# Covering an Arginine-Rich Helical Face on a Sulfotransferase Family Protein

The surface covered here is a helical face where arginines sit among greasy side chains, with a few loop residues at its edge. It belongs to a sulfotransferase family protein from Oceanospirillales, and the binder is a small helical protein of 88 residues. All structures and binding outcomes below are computed predictions, not laboratory measurements.

Target sequence: MISHKHRCLFIHIPKCAGTSIEHALGHFDGAESEFGGQDHRTMRTLEETGFSLNMFNSRENMSELGRRWRSKRTAHRHSNKNIRLTPEQYRDYFKFTVVRSPWARVFSVYKYSLKGDPGKVFKGTGLPRDNSFERFVDVYLGHGLLRSQMHWLKDFNGGLPYDFICKFENLHEDFKVACIKMGIEPVELPHKLQSQTADYHEHYNDELIERVGEFYREEVNLFGYCYE

Starting binder: KITKEELEKELDGLEKMMNSVDFSENTKKNLTEFYERMKKLMEDNFDSDDFDEEDMMFLLMFFIALILMVASGNELDEDEWEEYYDDL

Folding the sequences together gives this model.
Amino acid sequence: MISHKHRCLFIHIPKCAGTSIEHALGHFDGAESEFGGQDHRTMRTLEETGFSLNMFNSRENMSELGRRWRSKRTAHRHSNKNIRLTPEQYRDYFKFTVVRSPWARVFSVYKYSLKGDPGKVFKGTGLPRDNSFERFVDVYLGHGLLRSQMHWLKDFNGGLPYDFICKFENLHEDFKVACIKMGIEPVELPHKLQSQTADYHEHYNDELIERVGEFYREEVNLFGYCYE
Amino acid sequence: KITKEELEKELDGLEKMMNSVDFSENTKKNLTEFYERMKKLMEDNFDSDDFDEEDMMFLLMFFIALILMVASGNELDEDEWEEYYDDL
Repeated sequence: MISHKHRCLFIHIPKCAGTSIEHALGHFDGAESEFGGQDHRTMRTLEETGFSLNMFNSRENMSELGRRWRSKRTAHRHSNKNIRLTPEQYRDYFKFTVVRSPWARVFSVYKYSLKGDPGKVFKGTGLPRDNSFERFVDVYLGHGLLRSQMHWLKDFNGGLPYDFICKFENLHEDFKVACIKMGIEPVELPHKLQSQTADYHEHYNDELIERVGEFYREEVNLFGYCYE
Repeated sequence: KITKEELEKELDGLEKMMNSVDFSENTKKNLTEFYERMKKLMEDNFDSDDFDEEDMMFLLMFFIALILMVASGNELDEDEWEEYYDDL
């Protein structure tokens, strides 16, 4: 999500409470539709740096490069998702994100999949709404919304060019710090978003804890997460 | 400034390069699908103001990089291939 008014770039990882931040920063002001208006564009899709051979050095970078190219040619129906940066704005804007415990995030995506059409969460899934959490993890870990948080966060050099990284588990205070660093008045976020994390412990067993932790090891190590 | 004849020559060169490597049947099938979609996109938009020389050079460079990546032993699965050519 890009705010020219606040001169910031916010990378909105799915299920990290970023919709409240998008509201607070005016992302939905003048939106044409309330549904599907969240901006989950990756850092690489929004990166406005000079030409780099690193853009071609992995299949993940090449996939993101193709997506960036297409996003510049194809207008999104939500006009606020067509906002882009100049190279100068990309260099100068305050860059931040919200990260979350991968165990809590996986569970949040699972709960989301139970409420909507299976195709809305995972394209072509066909899974029943009463699907077990273990089967969900078996089928979808690493796909779509369950990609590593690093998928949204890395630039084409494999770096994290963020000025500040909020943690979902401390979001109320961390977002105040981010606002101060941006030079804007601190905004109060809804407290209820942070209280929803405790329910996922009942759905994990030791095997699932290990499998999820192994799959997301990079983000676990980088952000210092552990189960609990 | 690329002409239509120069574009056709570059595309023919890329097709020859793709066919000169002994890829697996699956890899060759998917490279051919990407090539045909890319070729169609360039031909359909050659005279379009919305599809400039930078777009053409980007796609040519992208396909060369894709050939080199899979030729070096980076096999892609069907979902990965679909991500590449669904952007076209």

The target's helices present Phe56, Met62, Leu65 and Trp69, interspersed with Arg59, Arg67, Arg70 and Arg73. Its loops add Phe51, Lys123 and Arg147. The starting binder meets the greasy part mainly with helix 3 (Phe58, Leu59, Phe62, Ala65) and the arginines mainly with helix 4 (Glu80, Glu83, Asp87). Each mutant below is compared with the best design so far.

## Glu83→Tyr

Can an aromatic ring replace an acid on helix 4? The mutant is predicted to impair binding, so the starting design stays in place. Binder Glu83 forms salt bridges with target Arg67 and Arg147 and hydrogen-bonds to Ser63. With Tyr83, the model cannot place the interface reliably. A likely reason is the lost negative charge, which tyrosine cannot supply to the two arginines.

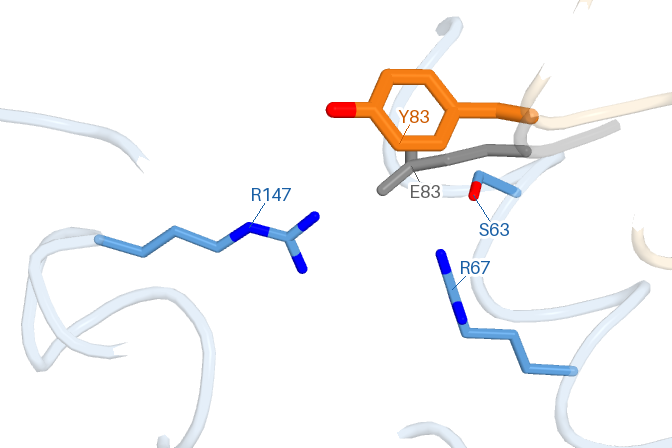
Glu83→Tyr on the binder, with the old side chain in gray, the new one in orange, and target Ser63, Arg67 and Arg147 in blue. In every panel, a dashed line is a polar contact in that particular model; the description keeps to bonds found in a majority of the models.

## Phe51→Ala, Asp55→Trp and Met61→Phe

What happens when three residues around the start of helix 3 change together? The trio is predicted to destabilize the complex severely, and it is not kept. Binder Phe51 packs against target Trp69 and Arg73, Asp55 hydrogen-bonds to Trp69, and Met61 rests on target Phe51. None of these contacts can be confidently placed in the mutant. Losing the ring at 51 and the acid at 55 may both hurt, but the swaps are not separated.

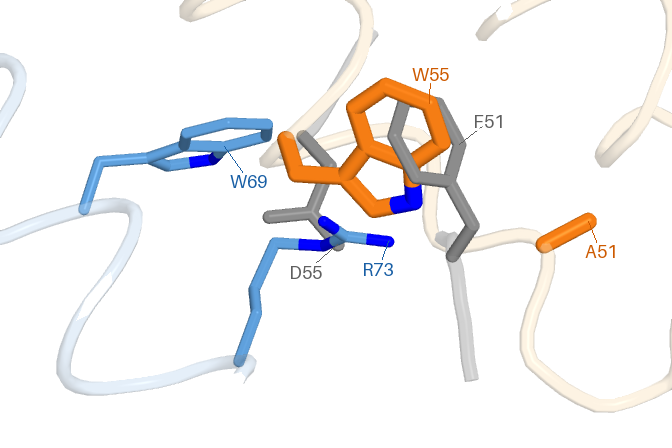
Phe51→Ala and Asp55→Trp laid onto the earlier design's pose, near target Trp69 and Arg73.

## Tyr84→Glu

Would another acid help helix 4 among so many arginines? This mutant underperforms in silico by a wide margin and is dropped. Binder Tyr84 packs on target Arg59, Met62 and Ser63, and its side chain hydrogen-bonds to the backbone of Arg59. Glu84 has no reliably modelled contacts. Arg59 is nearby, but a charged side chain is probably a poor partner for greasy Met62.

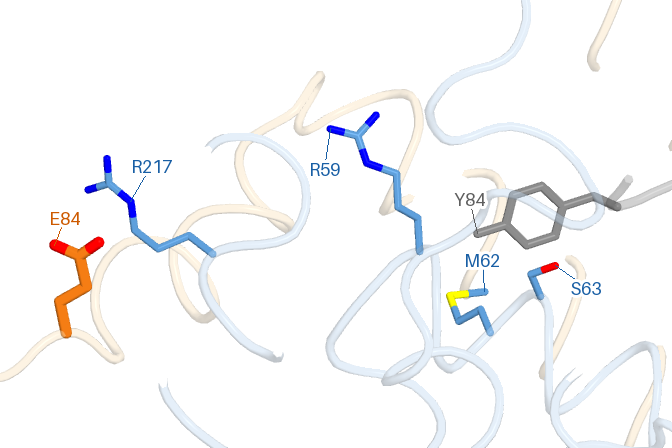
Tyr84→Glu laid onto the earlier design's pose, with target Arg59, Met62, Ser63 and Arg217.

## Tyr84→Phe

What if the same position keeps its ring but loses its hydroxyl? The swap is predicted to improve binding, and Phe84 is carried forward. It still packs on target Met62 and Ser63, although the contacts with Arg59 are lost, including a backbone hydrogen bond from binder Glu75. The gain despite fewer contacts suggests that a wholly nonpolar ring suits the spot beside Met62.

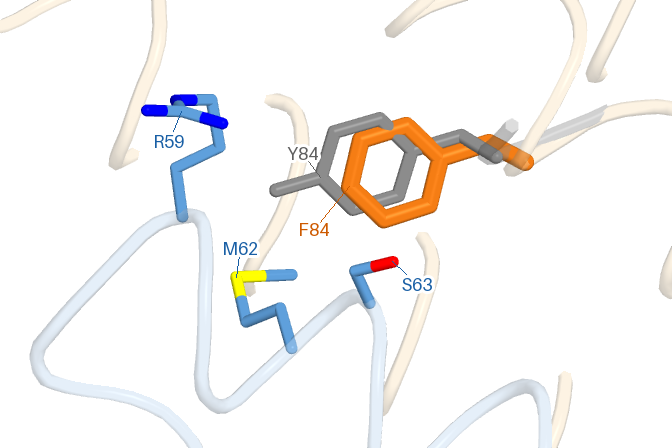
Tyr84→Phe beside target Arg59, Met62 and Ser63.

## Asp87→Phe and Leu88→Phe

Can two aromatic residues at the binder's tail find more surface? The pair is computed to be neutral, so the best design so far is unchanged. Asp87 packs on target Gly66, while Phe87 spreads over Ser63, Gly66 and Arg67. Residue 88 has no steady target contact before or after. The contacts do not explain why the broader coverage brings no predicted gain.

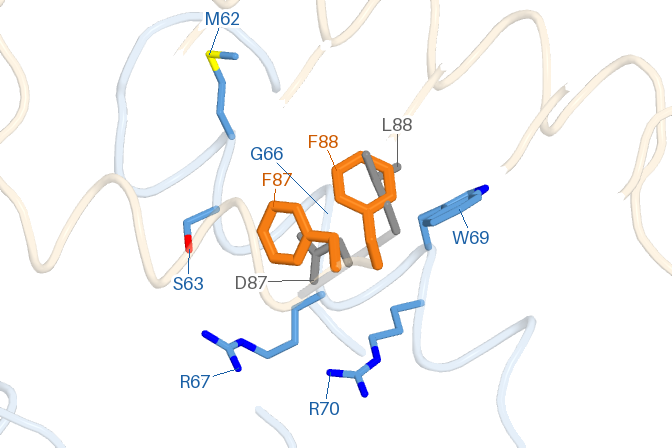
Asp87→Phe and Leu88→Phe near target Met62, Ser63, Gly66, Arg67, Trp69 and Arg70.

## Asp52→Tyr, Asp55→Asn and Phe58→Ile

Does helix 3 tolerate a neutral residue at 55 and a smaller one at 58, with a tyrosine added at 52? The combination is computed to be strongly unfavorable and is set aside. Asn55 keeps the hydrogen bond to target Trp69 but loses the packing there and the salt bridge with Arg73. Ile58 gives up Trp69 and touches target Phe51 and Leu65. Residue 52 makes no steady contact. Lost charge and lost aromatic surface are both plausible causes, with no way to divide the blame.

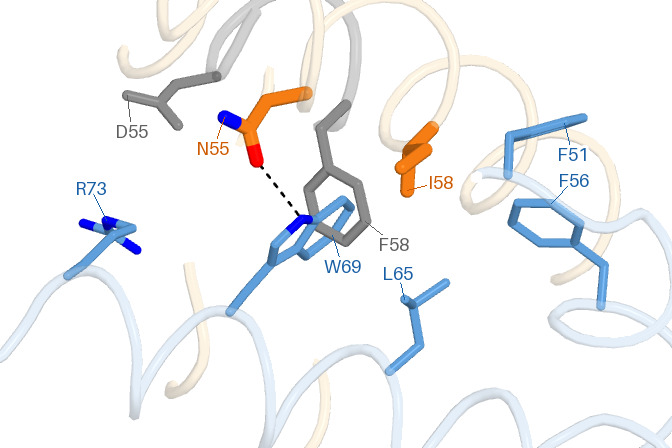
Asp55→Asn and Phe58→Ile near target Phe51, Phe56, Leu65, Trp69 and Arg73.

## Met57→Leu and Met69→Leu

Can leucine stand in for two methionines on helix 3? The double mutant outperforms its parent in silico, and both swaps are carried forward. Leu69 keeps the packing of Met69 on target Arg59 and Met62 and adds Ser58. Residue 57 has no steady target contact in either version. Leucine evidently preserves the greasy contact at 69, but the gain belongs to the pair.

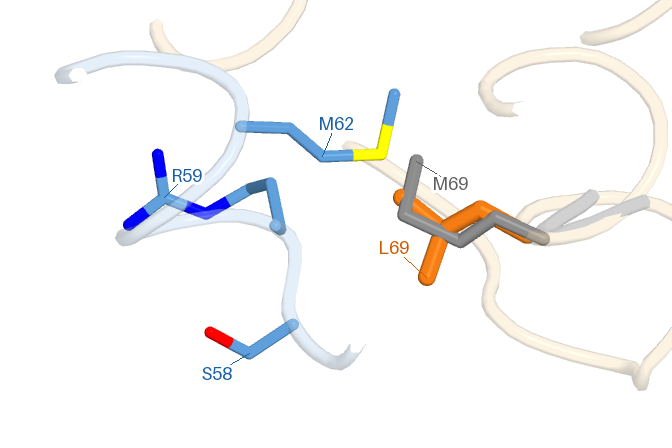
Met69→Leu near target Ser58, Arg59 and Met62.

## Leu66→Ile

Does reshaping a greasy side chain next to target Met62 help? The swap is predicted to impair binding, so Leu66 stays. Leu66 only grazes Met62, whereas Ile66 packs on it properly. Elsewhere, binder Phe62 loses its contact with target Leu65. That loss may contribute, but the contacts do not settle the matter.

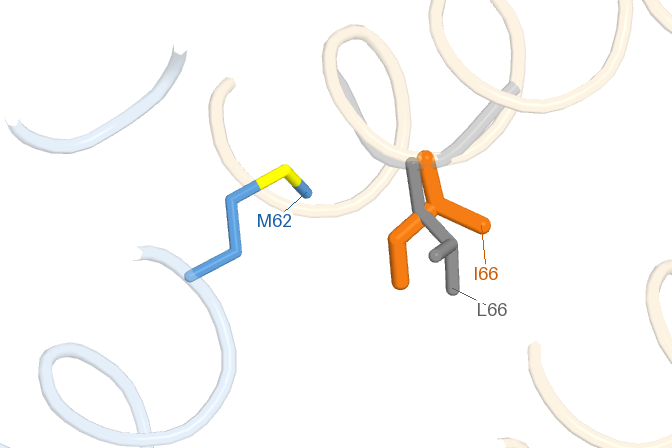
Leu66→Ile near target Met62.

## Asp86→Gly

Does it matter if a helix 4 residue loses its side chain? Yes: the mutant is computed to be unfavorable and is not kept. Asp86 makes a backbone hydrogen bond to target Arg70, and Gly86 has no steady contact. Several new polar contacts appear elsewhere, but Glu83 loses a salt bridge with Arg59. Glycine's flexibility may loosen the helix here.

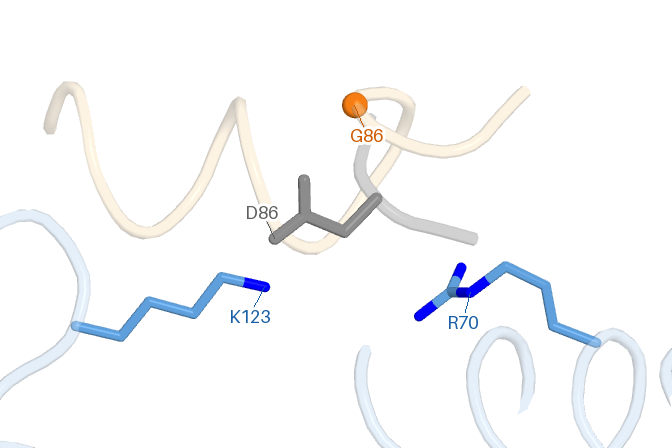
Asp86→Gly near target Arg70 and Lys123.

## Glu15→Lys, Asn74→Glu and Asp87→Leu

Can position 87 give up its acid for a greasy side chain, alongside two changes further away? The trio is predicted to stabilize the complex, and all three swaps are carried forward. Leu87 keeps the packing on target Gly66 and Arg67 but loses the side-chain hydrogen bond to the backbone of Arg67. Glu74 only grazes Arg59, and residue 15 has no steady target contact. Packing at 87 seems able to do without the acid, though the trio shares the credit.

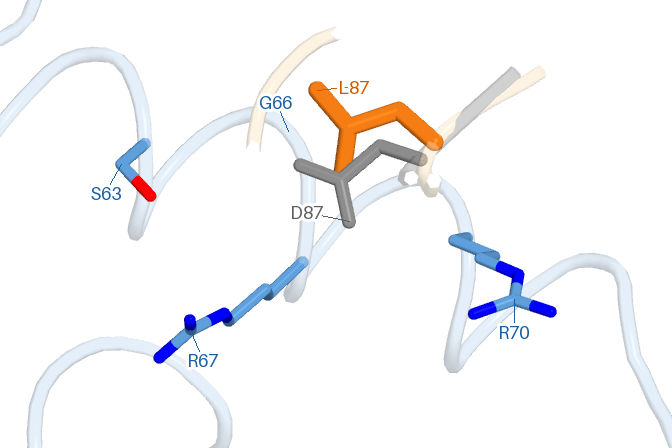
Asp87→Leu near target Ser63, Gly66, Arg67 and Arg70.

## Ala65→Gly

How much does one small methyl group on helix 3 matter? Very little, by prediction: the mutant is level with its parent, and Ala65 stays. Ala65 packs on target Phe56 and Met62, while Gly65 only brushes them. The thinner contact brings no clear predicted penalty.

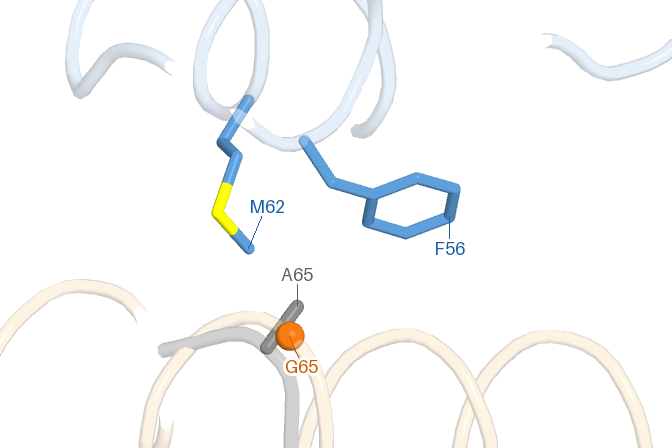
Ala65→Gly near target Phe56 and Met62.

## Asp47→Lys

What does reversing a charge away from the interface do? The swap is computed to be neutral, and the best design so far stands. Neither Asp47 nor Lys47 has a steady target contact, which fits the flat result.

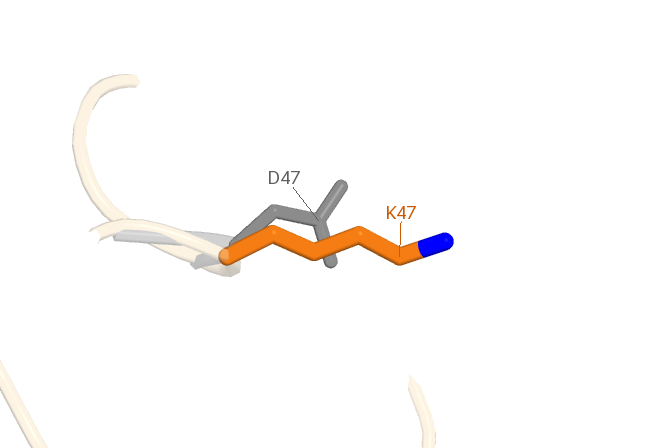
Asp47→Lys on the binder, with no target residue close enough to be drawn.

## Leu66→Ile and Asp86→Gly

How do these two swaps fare together, now that Leu87 is present? The pair underperforms in silico and is dropped. Ile66 again packs more firmly on target Met62. Gly86 keeps the backbone hydrogen bond to Arg70 but loses the salt bridge that Asp86 now makes with Lys123. That missing charge is a plausible cost, though the pair does not isolate it.

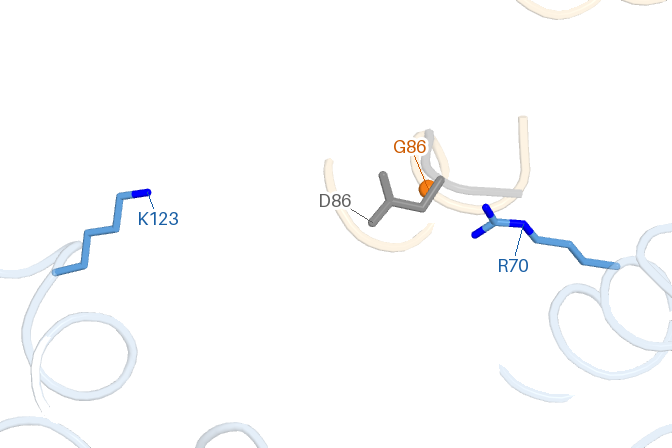
Asp86→Gly near target Arg70 and Lys123, from the mutant that also carries Leu66→Ile.

## Asp55→Glu

Will a longer acid do the same job at position 55? The mutant is predicted to impair binding, so Asp55 stays. Glu55 still packs on target Trp69 and Arg73 and gains a salt bridge with Arg73, but it loses the hydrogen bond to Trp69. The extra length probably suits that bond less well.

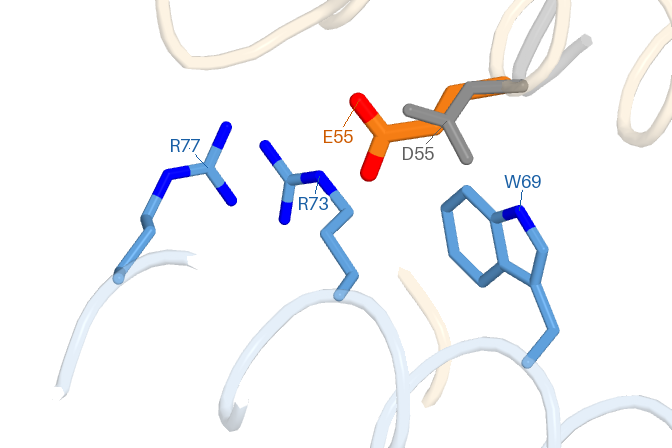
Asp55→Glu near target Trp69, Arg73 and Arg77.

## Met18→Ile, Phe51→Tyr and Asp86→Gly

Can a hydroxyl be added to the ring at 51 while positions 18 and 86 also change? The trio is computed to be unfavorable and is not kept. Tyr51 holds the same packing on target Trp69 and Arg73, and residue 18 touches nothing steadily. Gly86 again lacks the salt bridge with Lys123, which may account for some of the loss.

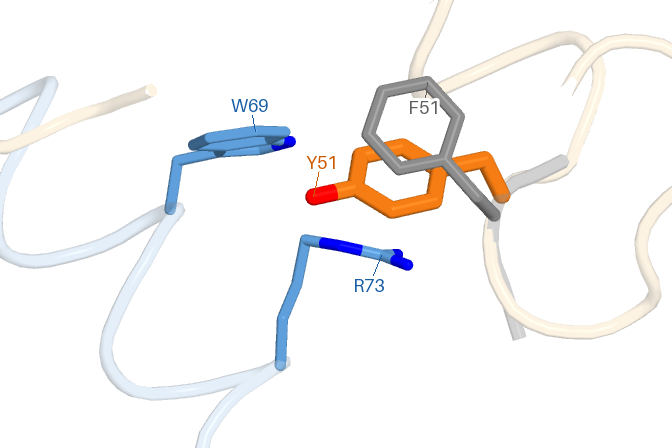
Phe51→Tyr near target Trp69 and Arg73.

## Leu41→Met, Phe58→Leu and Ala65→Ser

Can the greasy patch be repacked from three positions at once? The mutant is predicted to destabilize the complex, so its parent remains. Met41 packs more firmly on target Trp69, Leu58 adds Phe56, and Ser65 keeps its neighbors. Yet Asp55 loses its packing on Arg73, and Leu69 loses Ser58 and Met62. The local gains may cost contacts elsewhere, but no single swap can be blamed.

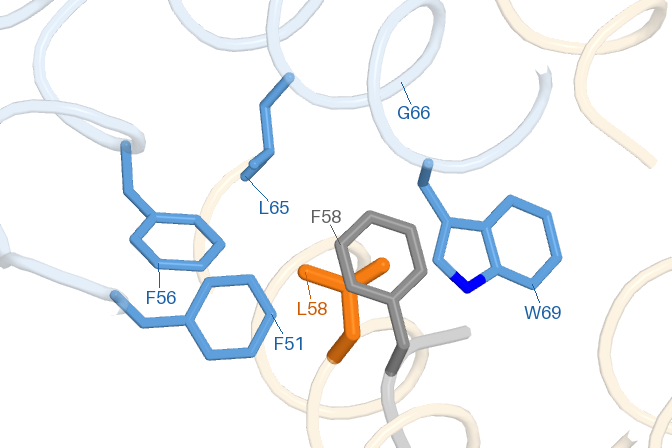
Phe58→Leu near target Phe51, Phe56, Leu65, Gly66 and Trp69.

## The overall best design

The best design carries Glu15→Lys, Met57→Leu, Met69→Leu, Asn74→Glu, Tyr84→Phe and Asp87→Leu. It is predicted to bind far better than the starting binder.

Final binder: KITKEELEKELDGLKKMMNSVDFSENTKKNLTEFYERMKKLMEDNFDSDDFDEEDMLFLLMFFIALILLVASGEELDEDEWEEFYDLL

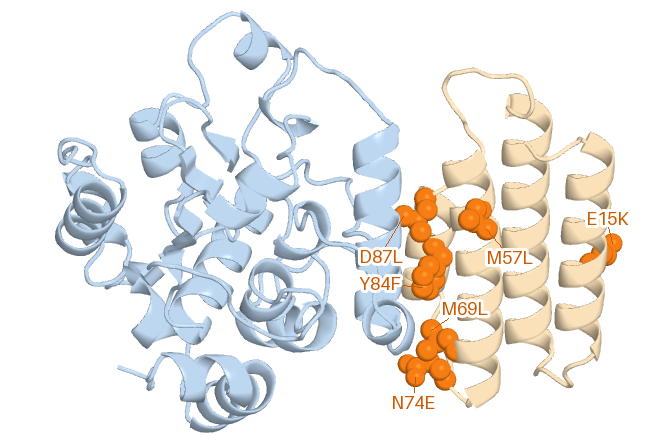
The whole final complex, with the target in pale blue, the binder in pale orange, and the side chains that differ from the start as orange spheres.

## What this target wants from a binder

The predictions favor a greasy helix 3 set against target Phe56, Met62, Leu65 and Trp69. Phe58 is the version to keep, since both mutants that replace it do worse, though always with other swaps. Leucine looks suitable at 69, and Leu66 is preferred to isoleucine. Position 65 tolerates glycine.

Acids belong where they meet polar or charged partners. Glu83 faces Arg67 and Arg147, and tyrosine is a poor substitute. Asp55 serves Trp69 and Arg73, and even glutamate is predicted to be worse. Asp86 is better kept than replaced by glycine, which loses out alone and in both combinations.

More acid is not always better, even near arginines. Position 84 wants a nonpolar ring: phenylalanine beats tyrosine, and glutamate is strongly disfavored. Position 87 accepts leucine in a favorable trio, while phenylalanine there, in a pair, brings no gain. Above all, a new contact is no guarantee of better predicted binding if it disturbs the contacts around it.